# Nanobody design against a bacterial kinase

Target, a bacterial kinase: MPASELKTTTPVLYVFFGMIATGKSTLAQAWALHKKLRYYNSDLVRKQLAGINPTESRRQGIDAGIYSRDFSQQTYRALLERAEAGLQQGESVTLDASYQYKQDRAALRTLAKKLDCRVYFILCQCSEQEMKRRMDVRAQDPDAVSDGRWEIYLQQRKRFEPPDELAASELMVIDTQAPLEDLLKELDSKLP

Starting nanobody, numbered sequentially along the chain: QVQLQESGGGLVQAGGSLRLSCTASGRTFLIGAMGWFRQAPGKDREFVAAISRSGRILDNAGSVKGRFTISRDNAKNTVYLQMNSLKPEDTAVYYCAAGAFDTSGDAEYYHYWGQGTQVTVSS

The two are predicted to dock like this:
Amino acid sequence: MPASELKTTTPVLYVFFGMIATGKSTLAQAWALHKKLRYYNSDLVRKQLAGINPTESRRQGIDAGIYSRDFSQQTYRALLERAEAGLQQGESVTLDASYQYKQDRAALRTLAKKLDCRVYFILCQCSEQEMKRRMDVRAQDPDAVSDGRWEIYLQQRKRFEPPDELAASELMVIDTQAPLEDLLKELDSKLP
Amino acid sequence: QVQLQESGGGLVQAGGSLRLSCTASGRTFLIGAMGWFRQAPGKDREFVAAISRSGRILDNAGSVKGRFTISRDNAKNTVYLQMNSLKPEDTAVYYCAAGAFDTSGDAEYYHYWGQGTQVTVSS
Repeated sequence: MPASELKTTTPVLYVFFGMIATGKSTLAQAWALHKKLRYYNSDLVRKQLAGINPTESRRQGIDAGIYSRDFSQQTYRALLERAEAGLQQGESVTLDASYQYKQDRAALRTLAKKLDCRVYFILCQCSEQEMKRRMDVRAQDPDAVSDGRWEIYLQQRKRFEPPDELAASELMVIDTQAPLEDLLKELDSKLP
Repeated sequence: QVQLQESGGGLVQAGGSLRLSCTASGRTFLIGAMGWFRQAPGKDREFVAAISRSGRILDNAGSVKGRFTISRDNAKNTVYLQMNSLKPEDTAVYYCAAGAFDTSGDAEYYHYWGQGTQVTVSS
């Protein structure tokens, strides 16, 4: 088969997910750079949404940016919209967020099915001891965290819905304690 | 979705040894960590040891102090607990646990549980 005839590409949705401090953002960014993909993360999207200043009203609308208790829902909706736009343009997309709820993962699976694209969920994990180290948890009181990251971890630990709805072909589990170069090789060997 | 089946419990004299096994079946690709908890009569459930798919071990060094060794055979989806130098205070129901994430000492981190196997250590 001539090399020029192998140019067809089907866009792929890559979803790096897991608890806080698992190193998912480092890996997701490296993957997106390695493959030259669109990359969105929840923190970036939150900054973009917050940049819609409450003191600068939208004409139709409304100062949606002041609904802070709904901000997480807006963030995941925006991630879904950005993924859809990229995939519709034929571009592969990398998403990076906790995706701890089956509902949010299901929305991505529904999108991928709608667009006839493949989706891969990459569950990033490391040991609890390493997560504590990365969050700089005090040795005397591992539950006390001065910047709130430990409290977020505790909430996620209790509420993270195991990805038991995902097919074996959709889910990859990766130990982020390995060197980044080795992680990228592993992703390359198992993902398009 | 994942089923866990323990075996290897029983009655043993103090100073003796037992090897517990736990085999996972069903959608085993969901399993990241496997491990053991125990519950003695009248006590809260206690973490014993866990092992990740990559072989990282977390154990309760205070209570088992190198007497118990956890290992894992990923090809058989089986975790083992080798218990040596058993003491009467090791008497408990031992529960196999599995979860999607890496090892933890907190039972809430594990989503699948076996029915338990009794270990009785006589003096």

All structures and binding outcomes here come from computation, not from experimental measurement.

Trial 1. The Y109F variant is predicted to bind the target better than the starting design, and becomes the running best. The start has no reliable pose, whereas the variant docks with F109, in CDR3, against the target's R157. Removing the hydroxyl may help the ring lie along the arginine side chain, but there are no earlier contacts to compare.

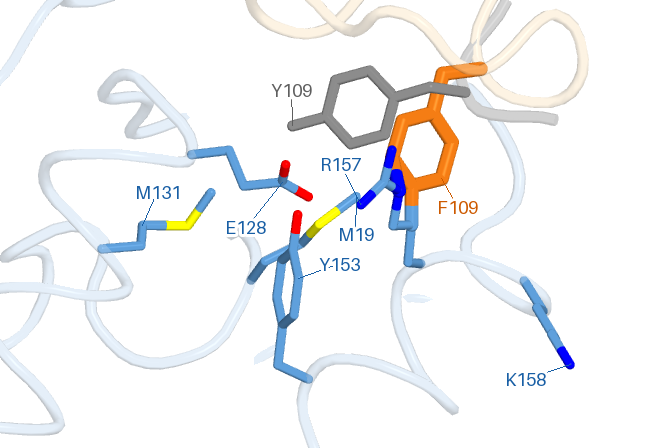
Y109F near target E128, Y153, R157 and K158, with the old side chain gray, the new one orange and target residues blue. The close-ups each come from a single predicted structure, whose polar contacts are dashed; the text goes by what most predictions agree on, which may be fewer bonds.

Trial 2. G32S and A100I are evaluated together, and the result is a tighter predicted binder than the running best, so both are kept. In CDR1, G32 had no stable contact, while S32 hydrogen-bonds to target Q125. In CDR3, I100 retains alanine's backbone hydrogen bond to Q125 and adds packing on target F160, P162 and P163, a nonpolar patch suited to a larger aliphatic side chain. Binder L30 also reaches P163, though binder F101 leaves target L123. On the binder, S104 gains a hydrogen bond to target E128, and D106 comes near that like charge. Neither mutation can be credited alone.

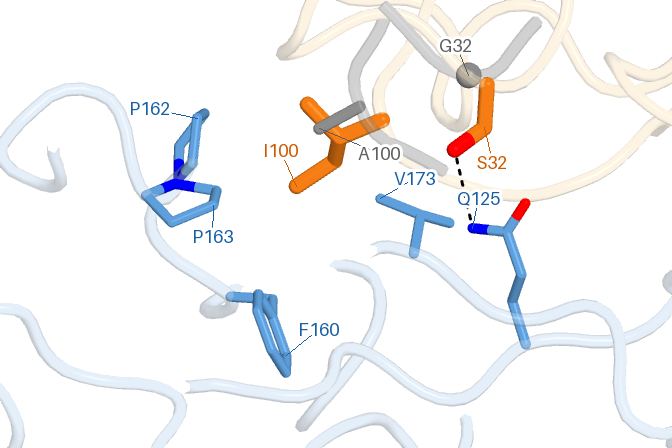
G32S and A100I with target Q125, F160, P162 and P163.

Trial 3. The modelled grip of the T103A variant tightens, and the mutation is carried forward. T103 in CDR3 made a backbone-to-backbone hydrogen bond with target E128, while A103 has no lasting contact. The pose shifts: binder F29, D102 and F109 gain packing on target V173, E128 and K158, respectively. F29 leaves target A168, binder L30 leaves target D164, and the S32 hydrogen bond disappears. The benefit probably comes from this reseating.

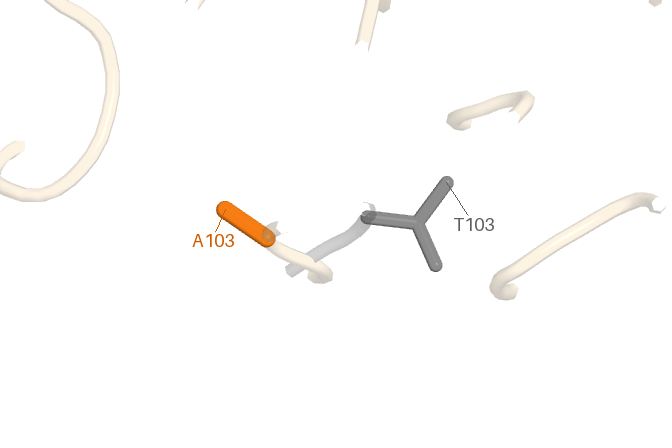
T103A, with the old binder laid onto the new pose and no target residue close enough to draw.

Trial 4. H111F is predicted to leave the binder far less able to bind, and is dropped. Either ring at this CDR3 position packs on target P162, but binder F109 loses target K158 and binder Y112 loses its packing on target D164. The larger, nonpolar ring may unsettle its neighbours in the loop.

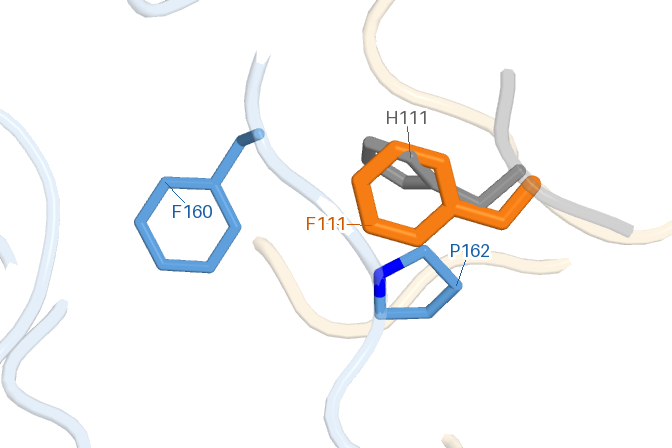
H111F beside target F160 and P162.

Trial 5. With Y112M, the binder is expected to be much looser than the running best, which stands. Y112 in CDR3 packs on target P162 and D164 and hydrogen-bonds to D164. Methionine offers neither the ring nor the hydroxyl, which may explain why no reliable pose emerges.

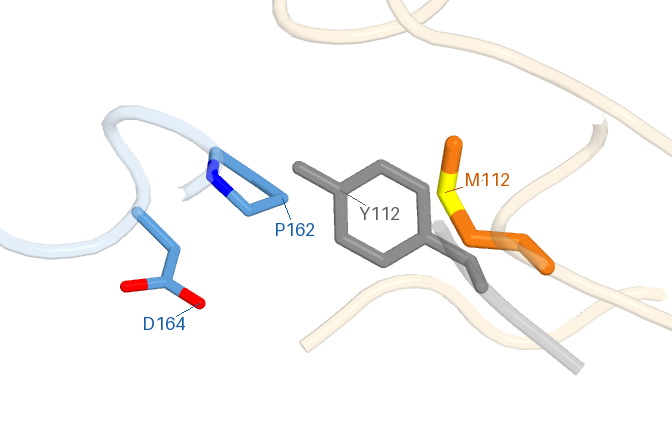
Y112M with target P162 and D164.

Trial 6. The predicted grip of the F101I variant loosens sharply, and it is discarded. F101 in CDR3 packs on target M19, L123 and F160; isoleucine keeps M19 and F160 but misses L123. The pose shifts, and binder I100 loses its backbone bond to target Q125. Binder F29 and L30 slide from target V173 and P163 toward A167, A168 and D164. A broad aromatic ring seems to seat the loop in a way the shorter, branched side chain cannot.

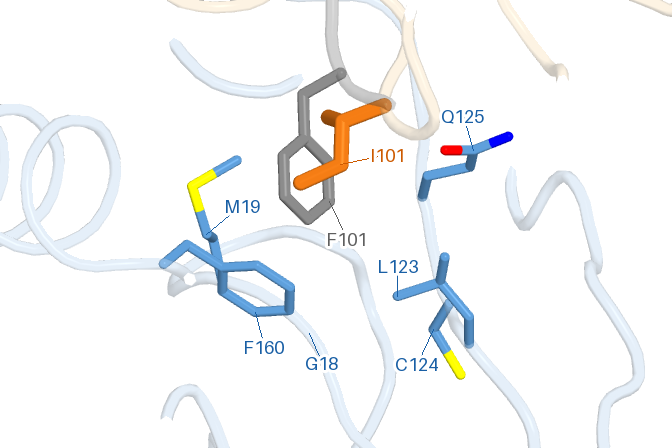
F101I among target M19, L123, Q125 and F160.

Trial 7. L30M is predicted to leave the binder about as able to bind as before, and is not adopted. Like leucine, methionine at this CDR1 position packs on target P163 and makes a backbone hydrogen bond to target Q125. It also reaches target L171, to no evident benefit. A flexible hydrophobic side chain of similar size appears to do the same job.

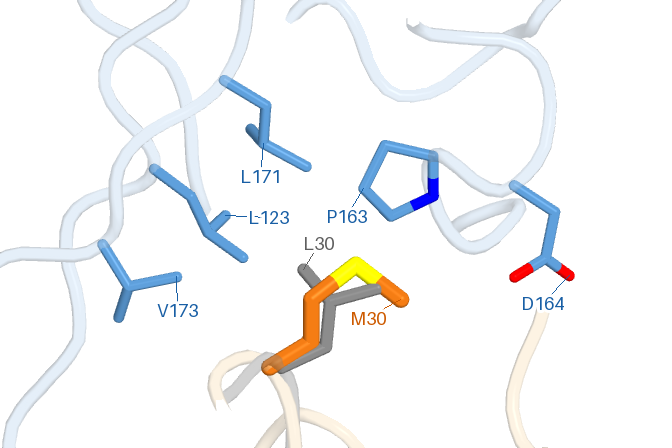
L30M near target P163, D164 and L171.

Trial 8. F109D gives a binder computed to be about as tight as the running best, so F109 stays. Phenylalanine packs on target R157 and K158, while aspartate packs only on R157 and forms a salt bridge with it. Charge pairing plausibly makes up for the lost ring, since these basic residues offer both aliphatic stems and positive tips.

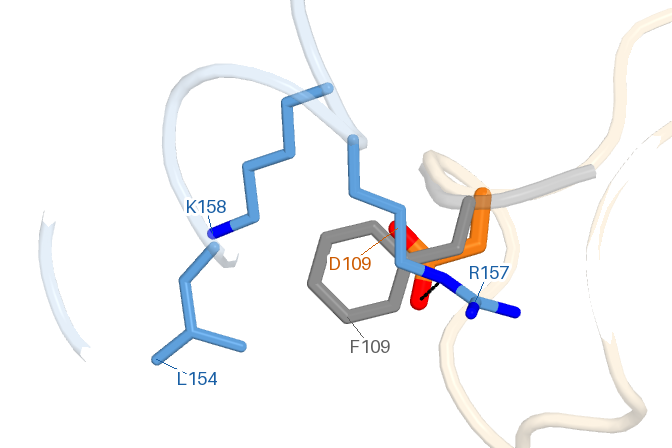
F109D with target L154, R157 and K158.

Trial 9. The modelled grip of the F29R variant loosens, and the running best is unchanged. F29 in CDR1 rests on the target's nonpolar L171 and V173. Arginine gives up that packing and brings a positive charge near target K190, both likely costs. Binder L30 gains contact with target D164, but binder Y112 loses its packing and hydrogen bond there.

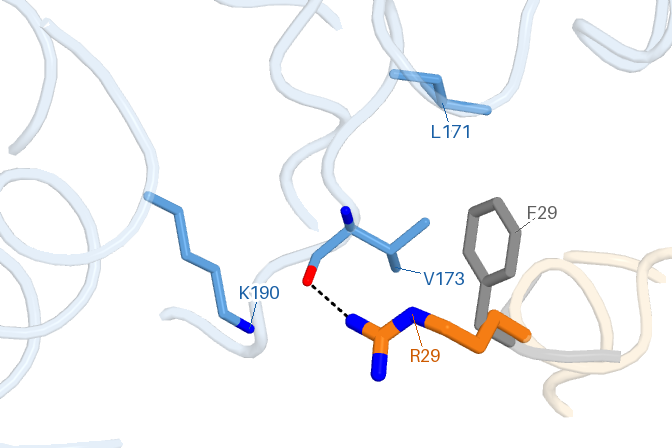
F29R near target L171, V173 and K190.

Trial 10. The S32P variant is predicted to bind less well, and is set aside. S32 now only grazes target Q125, whereas proline packs against it, and binder D102 gains contact with target S127. These added contacts do not explain the decline. Proline may restrict the CDR1 backbone unfavorably.

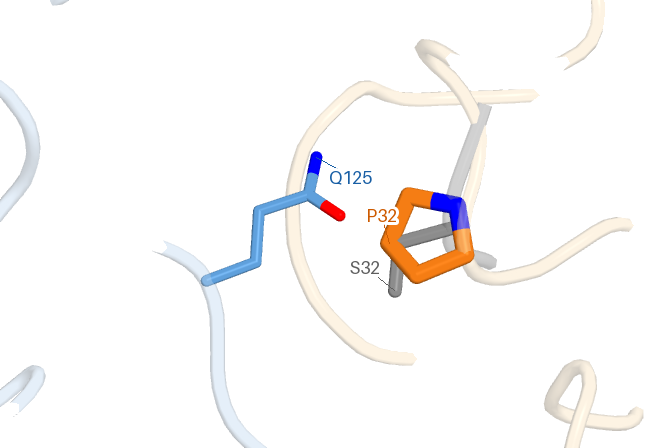
S32P beside target Q125.

Trial 11. Y112R yields a far looser predicted binder than the running best, and is not kept. Arginine replaces tyrosine's hydrogen bond to target D164 with a salt bridge, but loses the packing on P162 and D164 and approaches the like-charged target K102. Binder L30 also leaves target P163. Together with Y112M, this suggests that the site needs a ring, and that a polar link to D164 is not enough.

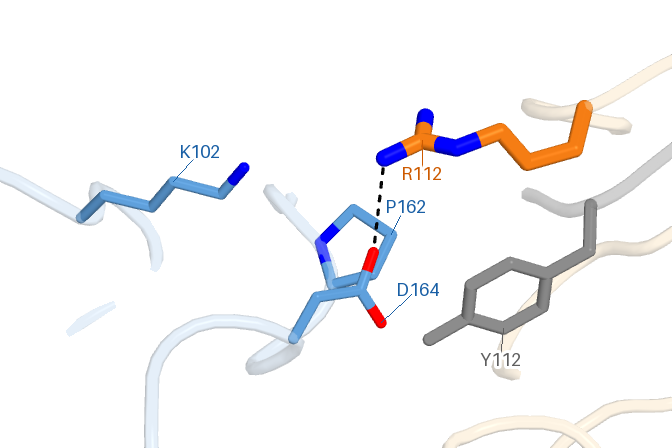
Y112R with target K102, P162 and D164.

Trial 12. The computed grip of the L30F variant loosens, so L30 remains. The ring keeps the backbone bond to target Q125 and the packing on P163, and adds target D164 and L171. Elsewhere, binder F29 moves from target V173 to A168, binder D102 trades packing on target E128 for S127, and binder F109 loses target K158, though binder I100 gains P163. Since methionine is tolerated, the rigid bulk of the ring may be what displaces these contacts.

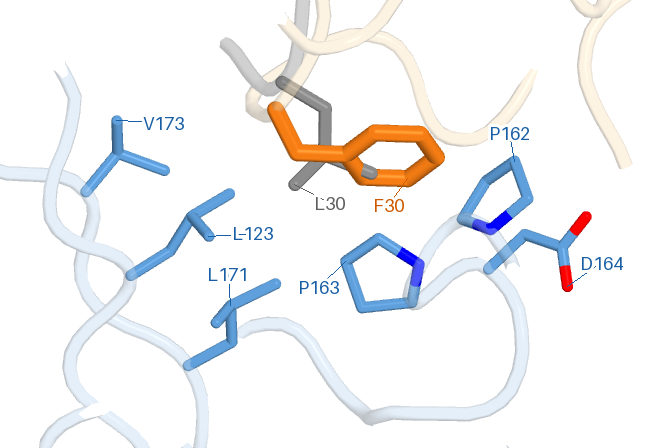
L30F among target P163, D164, L171 and V173.

Trial 13. R53M and F101L together are expected to leave the binder far less able to bind, and neither is kept. Beforehand, R53 in CDR2 hydrogen-bonds to target Q125, and F101 packs on target M19, L123 and F160. The variant has no dependable pose. Methionine cannot supply arginine's hydrogen bond and leucine lacks the ring. The latter echoes F101I, but the two effects cannot be separated.

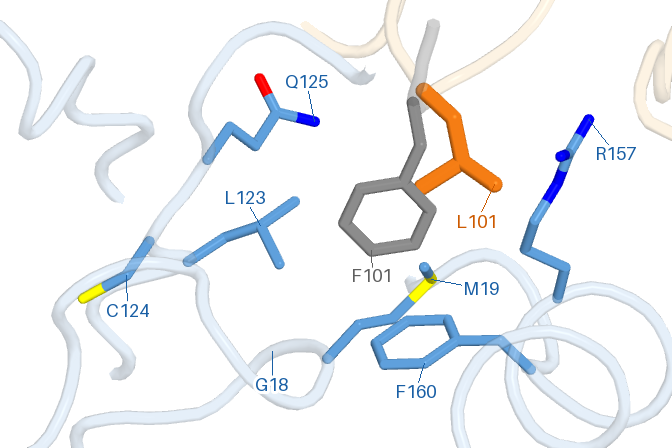
F101L with target M19, L123, Q125 and F160.

Trial 14. D106K produces a tighter predicted binder than the running best, and is carried forward. Neither side chain at this CDR3 position touches the target consistently, so contacts do not account for the gain. D106 lay near target E128 in an earlier pose, and reversing the charge might ease longer-range repulsion.

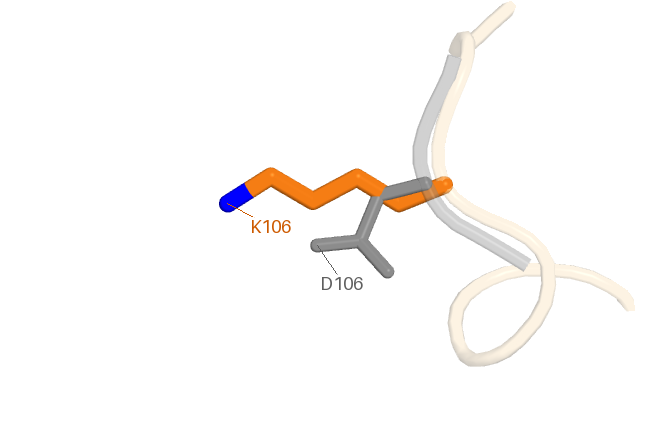
D106K, with no target residue close enough to draw.

Trial 15. The predicted grip of the E108T variant loosens greatly, and it is dropped. E108 in CDR3 packs against target K158, while the threonine variant has no reliable pose. The length and negative charge of glutamate probably suit this basic patch better than a short, neutral side chain.

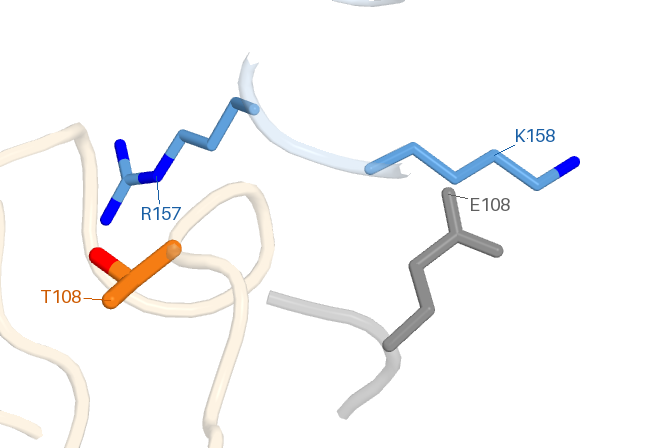
E108T near target R157 and K158, with the variant laid onto the earlier design's pose.

Trial 16. L30S is expected to leave the binder much less able to bind, and is not adopted. Leucine packs on target P163, but serine makes no stable contact and the pose shifts. Binder F29 loses target L171 and V173, and binder F109 loses target K158. Binder I31, R53 and I100 gain contacts with target V173, Q125 and P163, respectively, apparently without compensating. Serine is probably too small and polar to hold CDR1 in place.

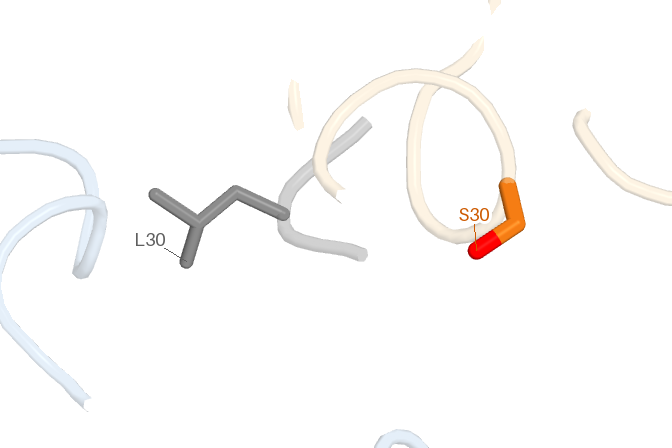
L30S, with the old binder laid onto the new pose and no target residue close enough to draw.

The best design overall is that of trial 14, carrying G32S, A100I, T103A, D106K and Y109F. It is predicted to bind far better than the start, with moderate confidence in the modelled interface.

Final nanobody: QVQLQESGGGLVQAGGSLRLSCTASGRTFLISAMGWFRQAPGKDREFVAAISRSGRILDNAGSVKGRFTISRDNAKNTVYLQMNSLKPEDTAVYYCAAGIFDASGKAEFYHYWGQGTQVTVSS

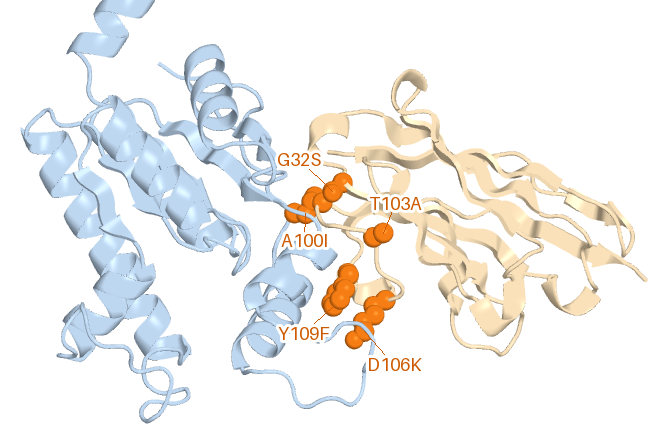
The final complex, with the target pale blue, the binder pale orange and side chains that differ from the start as orange spheres.

The predictions favor a binder that covers the target's nonpolar surface with well-fitted side chains. In CDR3, that means an aromatic F101 on target M19, R157 and F160, and an aliphatic I100 on target F160 and P162, with its backbone bonded to Q125. Binder H111 rests on P162, and Y112 brings both a ring and a hydroxyl to P162 and D164. At target R157 and K158, the models favor glutamate at binder position 108 and either phenylalanine or aspartate at 109. Alanine at binder 103 and lysine at 106 are preferred despite having no steady contact.

In CDR1, the predictions favor a hydrophobic F29 on target L171 and V173, and leucine or methionine at position 30 on target P163. Binder R27 hydrogen-bonds to the backbone of target D164 and L166, and CDR3's D102 to that of target E128, though neither was varied.

The models disfavor removing the rings at binder positions 101 and 112, phenylalanine at 111, threonine at 108, proline at 32, and a small polar or bulky aromatic residue at 30. Positive charges near target K102 or K190 also look best avoided.